The target is hydroxymyristoyl-ACP dehydratase from Oceanospirillales.

Target sequence: MKLPRVIRSHYQSHQAELELELPPELLWFEGHFPGHPVLPGVVQIHWALHFATSGLGVAGQFLALERVKFQQLVLPGSRLHLQLEHLADAGQLLFHYRNDEGSVASGRIDLGPAP

Starting minibinder sequence: MSLSFFLEVLELLAEKYPEIFTPEALDKDIEISVELSADGESVILKIKTKDGEISIKPLEYKKN

A model of the two together, with the target as the first chain:
């Protein structure tokens, strides 16, 4: 299992909000780290881009990843709220994960035109 | 690079280098850029943090 369980989602033209549940069976908790299973930050970036491409139709080329911040550890069985915003004119995709305690992770993916 | 290829790179980073993107290791902005190796056979990720820059060659790029 490589993707979170989507409890609910609301996709608009350029924005999405998703409620995610992270089953302990997720591949990403294995070996990361012995005795301290936590979700790697890079997986959070992967999921944000995955949902943006599949749900918002975001396309183009990857140029850069900027302003990425990780503010809380993400544990097995947790729930996350993911907000996506596609600023198509600027070629930017913004992602922000939150939980009941506040911000979990955020960042910006800069996009170029498709080849 | 294409977004689909970048997704594969992110997955490989999660499998091979998960510690690079943990809160204990990174307490600020991260910048990632992508280059081809000089011979054009590999993708090189440049990861910049407050503590410096590292280069990772996560995938050998083969077009055949």
């Amino acid at each position: 299992m490589k993707l979170p369980r989507v409890i609910r989602s609301h996709y608009q033209s350029h924005q999405a909000e998703l409620e995610l549940e992270l089953p302990p069976e997720l591949l990403w908790f294995e070996g990361h780290f012995p005795g301290h299973p936590v979700l790697p930050g890079v997986v959070q970036i992967h999921w944000a881009l995955h949902f943006a491409t599949s749900g918002l139709g975001v396309a183009g080329q990857f140029l850069a990843l900027e302003r990425v911040k990780f503010q809380q550890l993400v544990l097995p069985g947790s729930r996350l709220h993911l907000q996506l915003e596609h600023l198509a004119d600027a070629g930017q995709l913004l992602f922000h994960y939150r939980n009941d305690e506040g911000s979990v992770a955020s960042g910006r993916i800069d996009l170029g035109p498709a080849p | 690079m294409s977004l689909s290829f970048f997704l594969e790179v992110l997955e490989l980073l999660a499998e091979k280098y998960p510690e690079i993107f943990t809160p204990e290791a990174l307490d600020k902005d991260i910048e990632i850029s992508v280059e081809l190796s000089a011979d054009g056979e590999s993708v090189i990720l440049k990861i910049k943090t407050k503590d410096g820059e590292i280069s990772i060659k996560p995938l050998e790029y083969k077009k055949n």

All structures and outcomes described here are predictions from a structural model, plausible but not verified by experiment.

Trial 1 makes A14L/E31A in the binder. A14, in the first helix, rests on target W28 and hydrogen-bonds through its backbone to target H32, while E31, in the first strand, has no lasting contact. The variant is predicted to bind worse, and the starting design remains the incumbent. The model cannot place it reliably. Leucine may crowd the space around position 14, though E31A could also contribute.

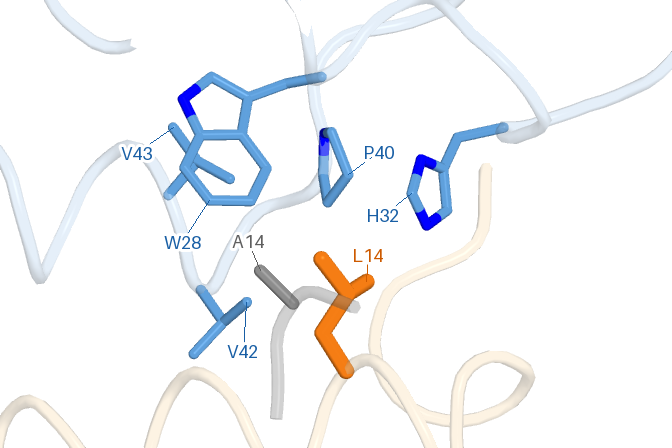
Binder substitution A14L near target W28, H32 and P40, with the old side chain in gray, the new one in orange and target residues in blue. Each close-up shows one of several predicted models, with close polar atoms joined by dashes; the description keeps to bonds found in a majority of the models.

Trial 2 combines L13P/A14L. Binder L13 lies against target V42, and neighboring A14 against target W28. Predicted binding is greatly reduced, and no dependable pose emerges. Proline lacks the amide hydrogen that a helix uses for its backbone hydrogen bonds, so it probably distorts the binder where it meets the target.

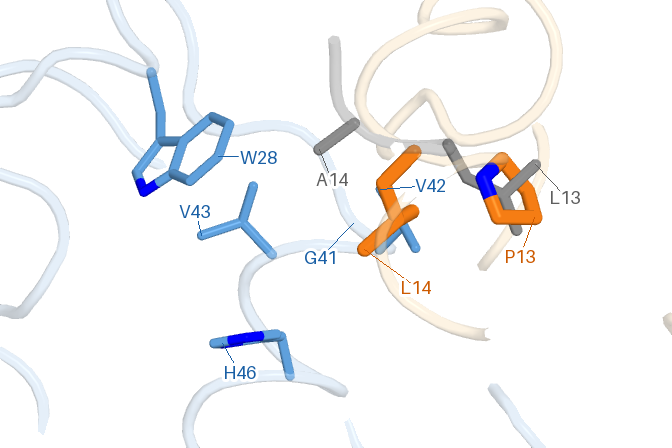
L13P/A14L laid onto the earlier design's pose, near target W28, V42 and H46.

Trial 3 tests L3W/I32L. Binder L3 sits among target L49, V58, A59, F62 and L111, whereas I32, in the first strand, only grazes target L65. The result is far inferior by the score, with no trustworthy placement. Tryptophan is plausibly too large for the hydrophobic recess that leucine occupies, although it is not tested alone.

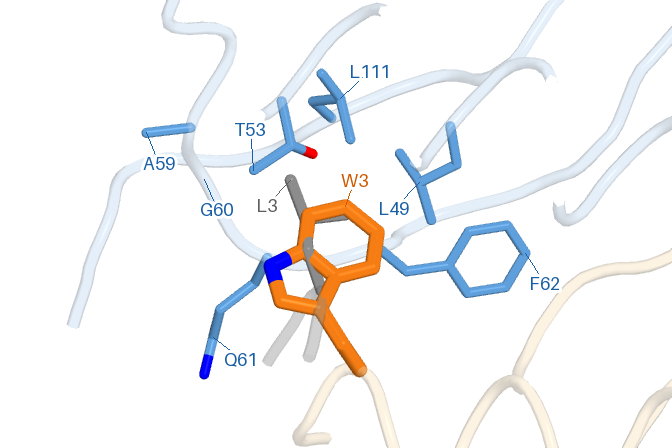
L3W among target L49, A59, F62 and L111.

Trial 4 introduces S4E/A14Q/T22Q/L26Q. Binder S4 has no persistent contact, A14 meets target W28 and H32, loop residue T22 leans on target F33, and L26, in the second helix, brushes target F70. Predicted binding is improved, and this design becomes the incumbent. Binder Q14 hydrogen-bonds to target H32 and lies on target P40 and V42. Binder Q22 also touches that proline and hydrogen-bonds to the backbone of target L39, while binder E4 and Q26 make no steady contact. Glutamine's reach and amide group seem to suit this loop's polar atoms, but the gain belongs to the whole set.

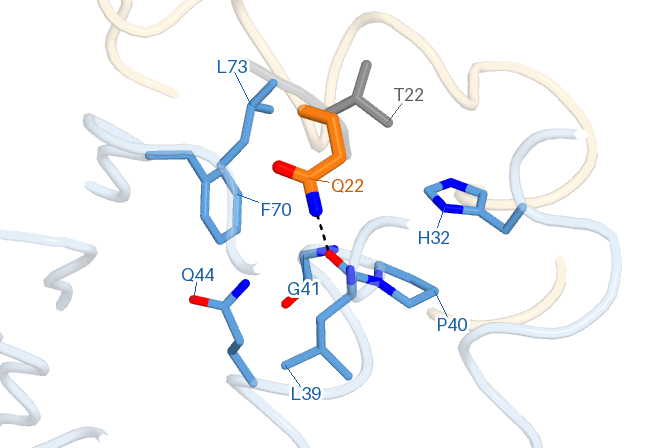
T22Q beside target H32, L39 and P40.

Trial 5 applies M1E/F6L/E31W/V34K. Binder M1 packs against target F62 and pairs with its backbone, and F6, in the first helix, touches target L49, F62 and L65. Binder E31 now lies along target R67 and K69, and V34, in the same strand, has backbone and packing contacts with target L65. The combination is computed to be highly unfavorable and yields no reliable complex. Likely costs include new charges beside hydrophobic residues and the loss of an acid near basic ones.

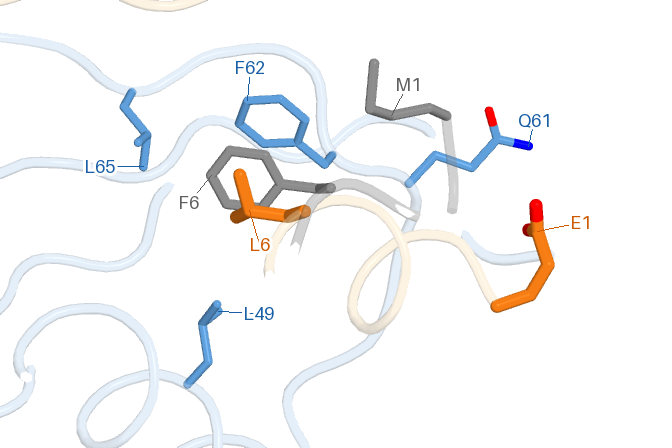
M1E and F6L near target L49, Q61, F62 and L65.

Trial 6 makes F6Y/L36R. Binder F6 covers target L49, F62 and L65, and L36, in the first strand, lightly touches target F62 and L63. This variant is predicted to bind much worse, and its position on the target is unresolved. Both substitutions bring polar groups to a hydrophobic surface, which may be costly if they are shielded from water without partners.

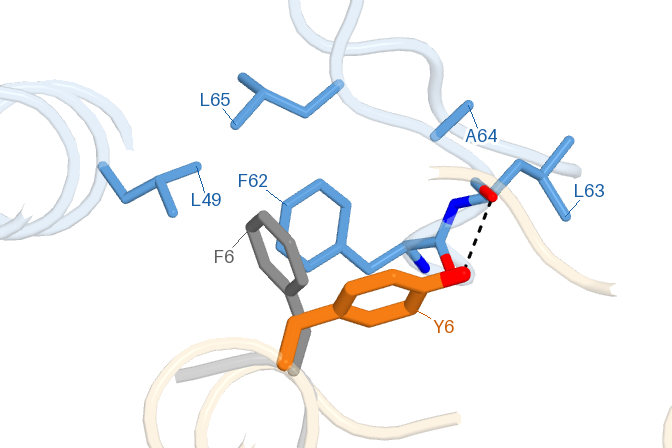
F6Y next to target L49, F62 and L65.

Trial 7 tries E11L/E19L/E31D/V34A. Binder E11, in the first helix, touches target H46, and loop residue E19 has no regular partner. Binder E31 lies on target R67 and K69, and V34 pairs with target L65. The design is inferior by the score. Binder L11 meets target W28 instead, and L19 skims target F33. The shorter D31 reaches only target K69, while A34 keeps the valine's contacts. Binder I32 gains packing on target V68, but M1 loses it on target F62. The added leucines apparently fail to make up for what is lost.

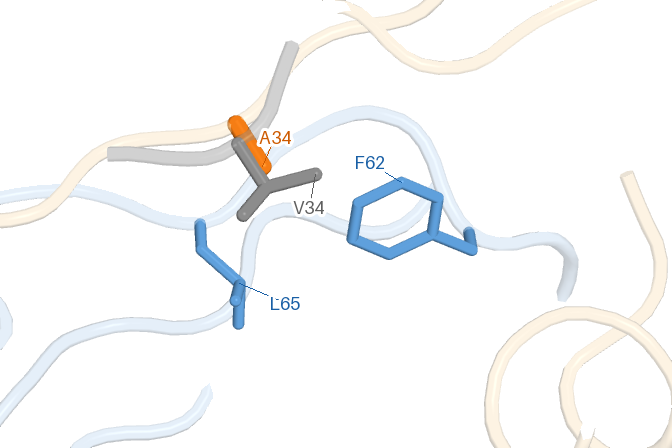
V34A beside target F62 and L65.

Trial 8 pairs F6E/V34A. Binder F6 contacts target L49, F62 and L65, and V34 adjoins the last of these. Predicted binding is reduced. Binder A34 keeps its backbone pairing, and E6 still touches target L49 and F62 but no longer L65. Nearby, binder M1 loses its backbone bond to target F62, L3 leaves that ring, and L7 leaves target L49. Despite gains farther along, such as binder L10 on target H46, the start of the helix seems less well seated, perhaps because glutamate cannot fill the ring's place.

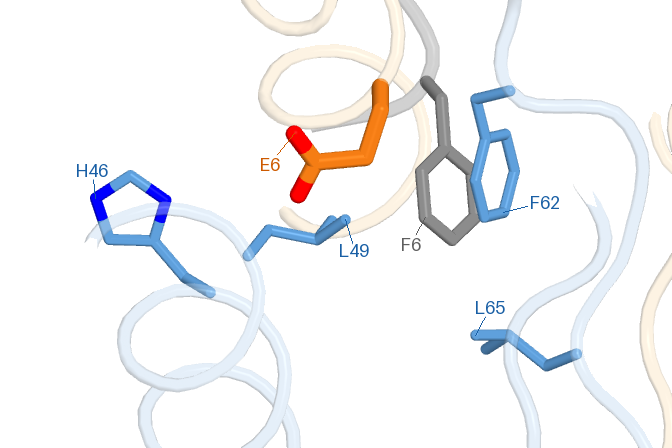
F6E near target H46, L49, F62 and L65.

Trial 9 tests F6M/Q14Y/E31L/E35D. Binder F6 sits on the hydrophobic patch around target F62, and Q14 meets target H32, P40 and V42. Binder E31 lies by target R67 and K69, and E35 is near the like-charged target E66. The set is computed to be strongly unfavorable, with no convincing pose. Tyrosine may be too bulky at 14 and methionine a poorer fit at 6, but these effects cannot be separated from the others.

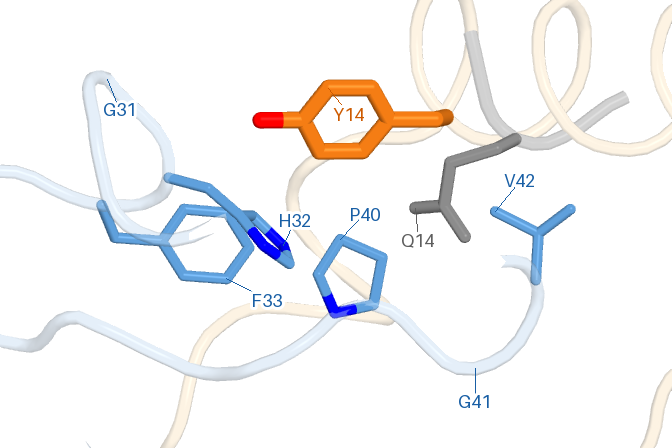
Q14Y near target H32, F33, P40 and V42.

Trial 10 introduces F6R/A25R/V34S/L36P. Binder F6 and V34 both contact target L65, A25 in the second helix grazes target Q71 and Q72, and L36 grazes target F62 and L63. Predicted binding is sharply reduced, and the model finds no dependable arrangement. Arginine puts a charge on the hydrophobic patch, while serine and especially proline may weaken the strand that pairs with the target.

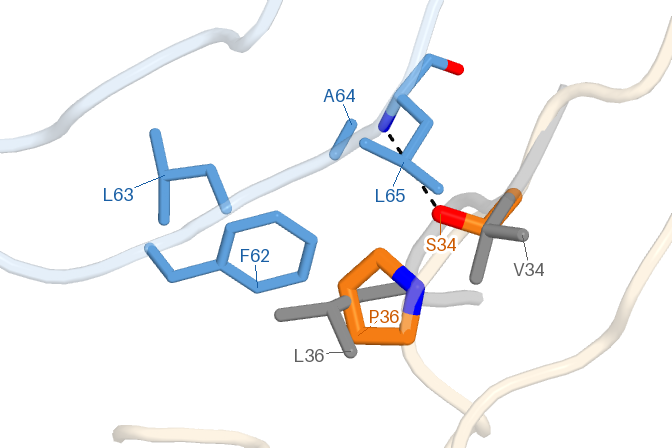
V34S/L36P alongside target F62, L63, A64 and L65.

Trial 11 makes L3Q/E31Y. Binder L3 nestles against target L49, F62 and L111, and E31 against target R67 and K69. The variant is predicted to bind worse. Binder Q3 keeps target L49 and hydrogen-bonds to target T53, but loses the other hydrophobic partners. Binder Y31 retains both basic neighbors and hydrogen-bonds to target K69, while Q22 trades its bond to target L39 for one to target H32. The new hydrogen bonds seemingly do not repay the lost packing and negative charge.

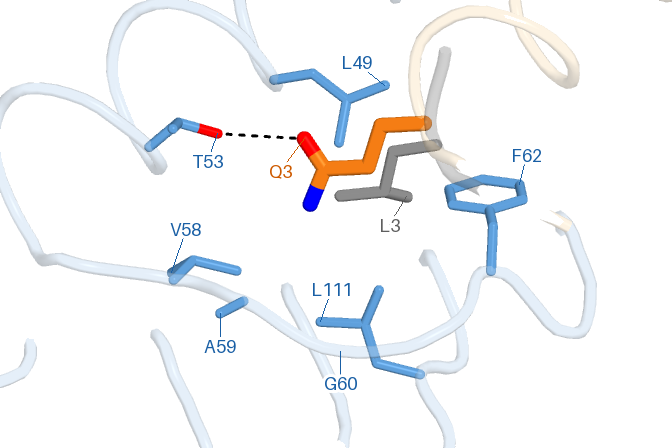
L3Q among target L49, T53, F62 and L111.

Trial 12 applies I32R/P58I. Binder I32 forms backbone hydrogen bonds with target R67 and V68 and touches target F70, while P58, in the third strand, has no steady contact. The result is far superior by the score and becomes the incumbent. Binder R32 keeps those contacts and adds packing on target V68, whereas I58 stays clear of the target. Binder L10 gains target H46 and F21 gains target G41 and I45, although L7 loses target L49. These changes do not clearly explain so large a gain, and replacing a proline in a strand may help the binder's own fold.

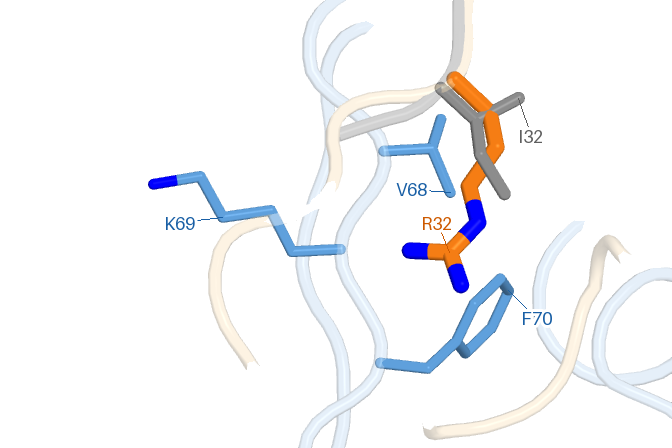
I32R beside target V68, K69 and F70.

Trial 13 tries F21M/D29E/V34A/E35D. Binder loop residue F21 packs against target G41, V42, I45 and F70 and bonds to the glycine's backbone. Binder D29 forms a salt bridge with target K69, V34 pairs with target L65, and E35 is near target E66. This design is predicted to bind far worse. Binder M21 keeps the backbone bond but loses packing on target G41 and I45. Binder E29 retains the salt bridge and adds a hydrogen bond to target Q71, A34 stays paired, and D35 touches target A64 while still facing a like charge. Binder M1 also loses its backbone bond to target F62, and P18 leaves target F33. Poorer filling of the pocket at 21 is a plausible contributor.

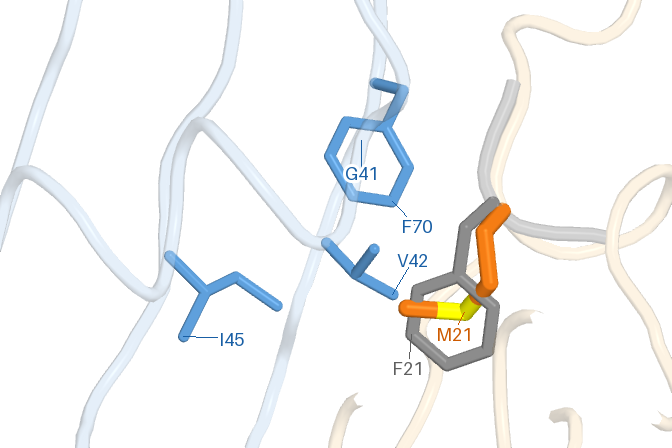
F21M among target G41, V42, I45 and F70.

Trial 14 combines F21Q/D29Q/E35V/L36A. Binder F21 fills the pocket by target V42, I45 and F70, and D29 bridges to target K69. Binder E35 neighbors target E66, and L36 skims target L63. Predicted binding is greatly reduced, leaving no credible pose. Losing both the aromatic ring and the salt bridge probably outweighs any relief from removing the acid at 35.

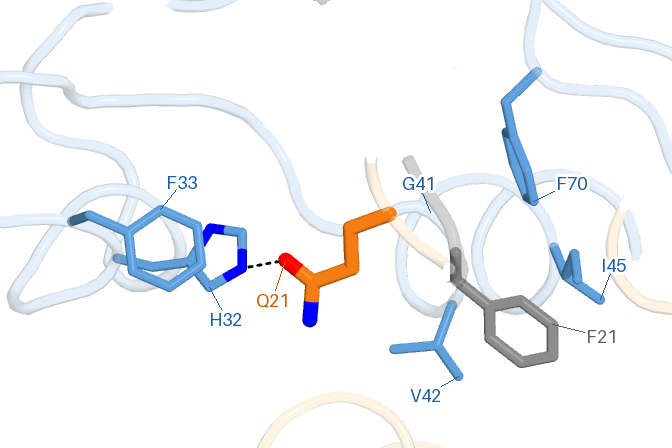
F21Q near target G41, V42, I45 and F70.

Trial 15 tests F6I/Q14R/Q22E/P23I. Binder F6 rests on target L49, F62 and L65, and Q14 on target P40 and V42. Binder Q22 touches target H32 and bonds to the backbone of target L39, while P23, opening the second helix, lies along target F70 through L73. The variant is far inferior by the score and cannot be placed with confidence. Glutamate cannot donate a hydrogen bond as glutamine can, and losing proline may loosen the turn, but any of the substitutions could be responsible.

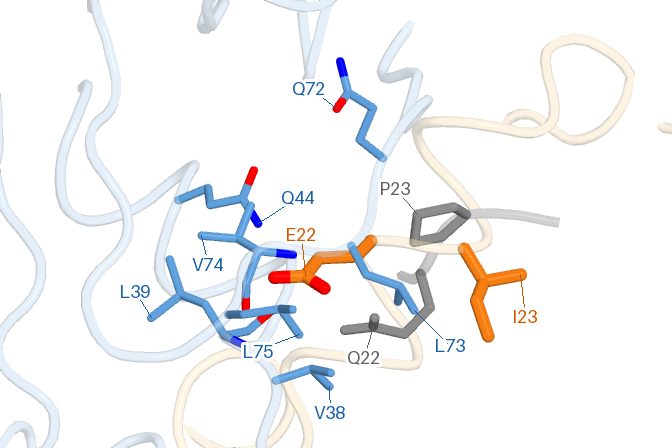
Q22E/P23I laid onto the earlier design's pose, near target L39, Q44, Q72 and L73.

Trial 16 makes Q14A/T49I. Binder Q14 lies on target P40 and V42, and T49, in the second strand, has no lasting contact. The pair is computed to be favorable and is carried forward. The restored A14 packs against target W28 and P40 and hydrogen-bonds through its backbone to target H32, while binder I49 makes no steady contact. The pose shifts, and the binder's third strand takes over from the first in pairing with target L65, R67 and V68. Binder L3 gains target A59, G60 and Q61, F21 loses target I45, and K28 loses its bonds to target Q71. Alanine may let the helix settle closer, and isoleucine may favor the rearranged sheet, but neither is tested alone.

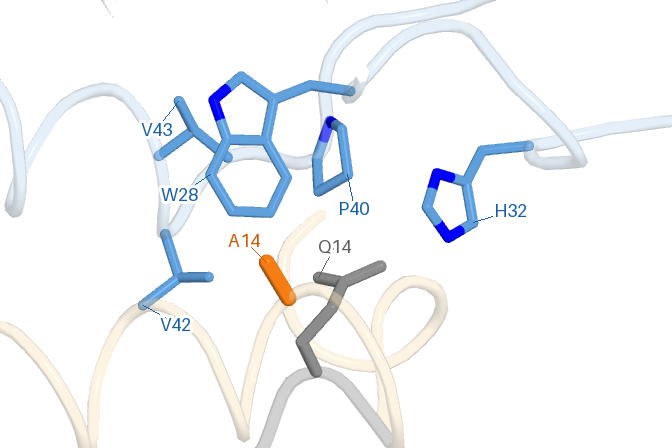
Q14A beside target W28, H32 and P40.

The design from trial 16 is the best overall and is predicted to bind far better than the start, with a confidently modelled interface. It carries S4E/T22Q/L26Q/I32R/T49I/P58I.

Final sequence: MSLEFFLEVLELLAEKYPEIFQPEAQDKDIERSVELSADGESVILKIKIKDGEISIKILEYKKN

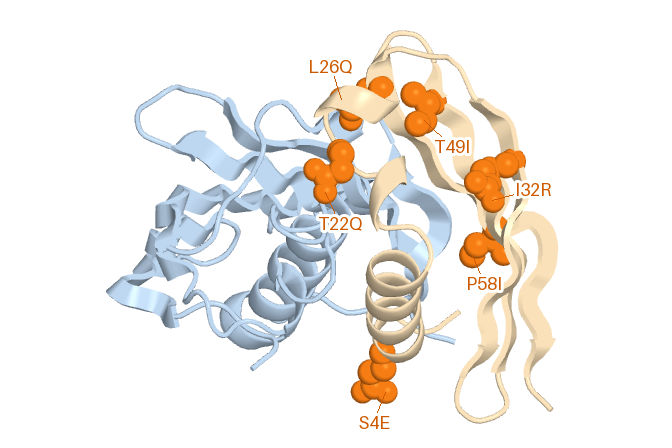
The whole final complex, with the target in pale blue, the binder in pale orange and side chains that differ from the start as orange spheres.

The predictions favor a binder that lays a hydrophobic helix face on this target. Binder M1, L3, F6 and L7 cover the patch around target L49 and F62, and L10 and L13 continue onto target V42. Leucine is preferred at 3 and phenylalanine at 6, and binder E11 adds polar contacts with target K2 and H46. Alanine or glutamine suits position 14. The following loop favors phenylalanine at 21 against target G41, V42 and F70, glutamine at 22 for the backbone of target L39, and proline at 23.

The predictions also favor a strand that pairs with the target's backbone from L65 to V68. In the final model, binder I54, I56 and I58 supply hydrophobic side chains along it, while E53 and K57 form salt bridges with target K69 and E66. These contacts appear only with the shifted pose and are not probed further. The changes to avoid, judging from combined substitutions, are replacing F6 or F21, putting tryptophan or glutamine at 3, putting leucine, tyrosine or arginine at 14, and placing proline within the contacting helix or a strand.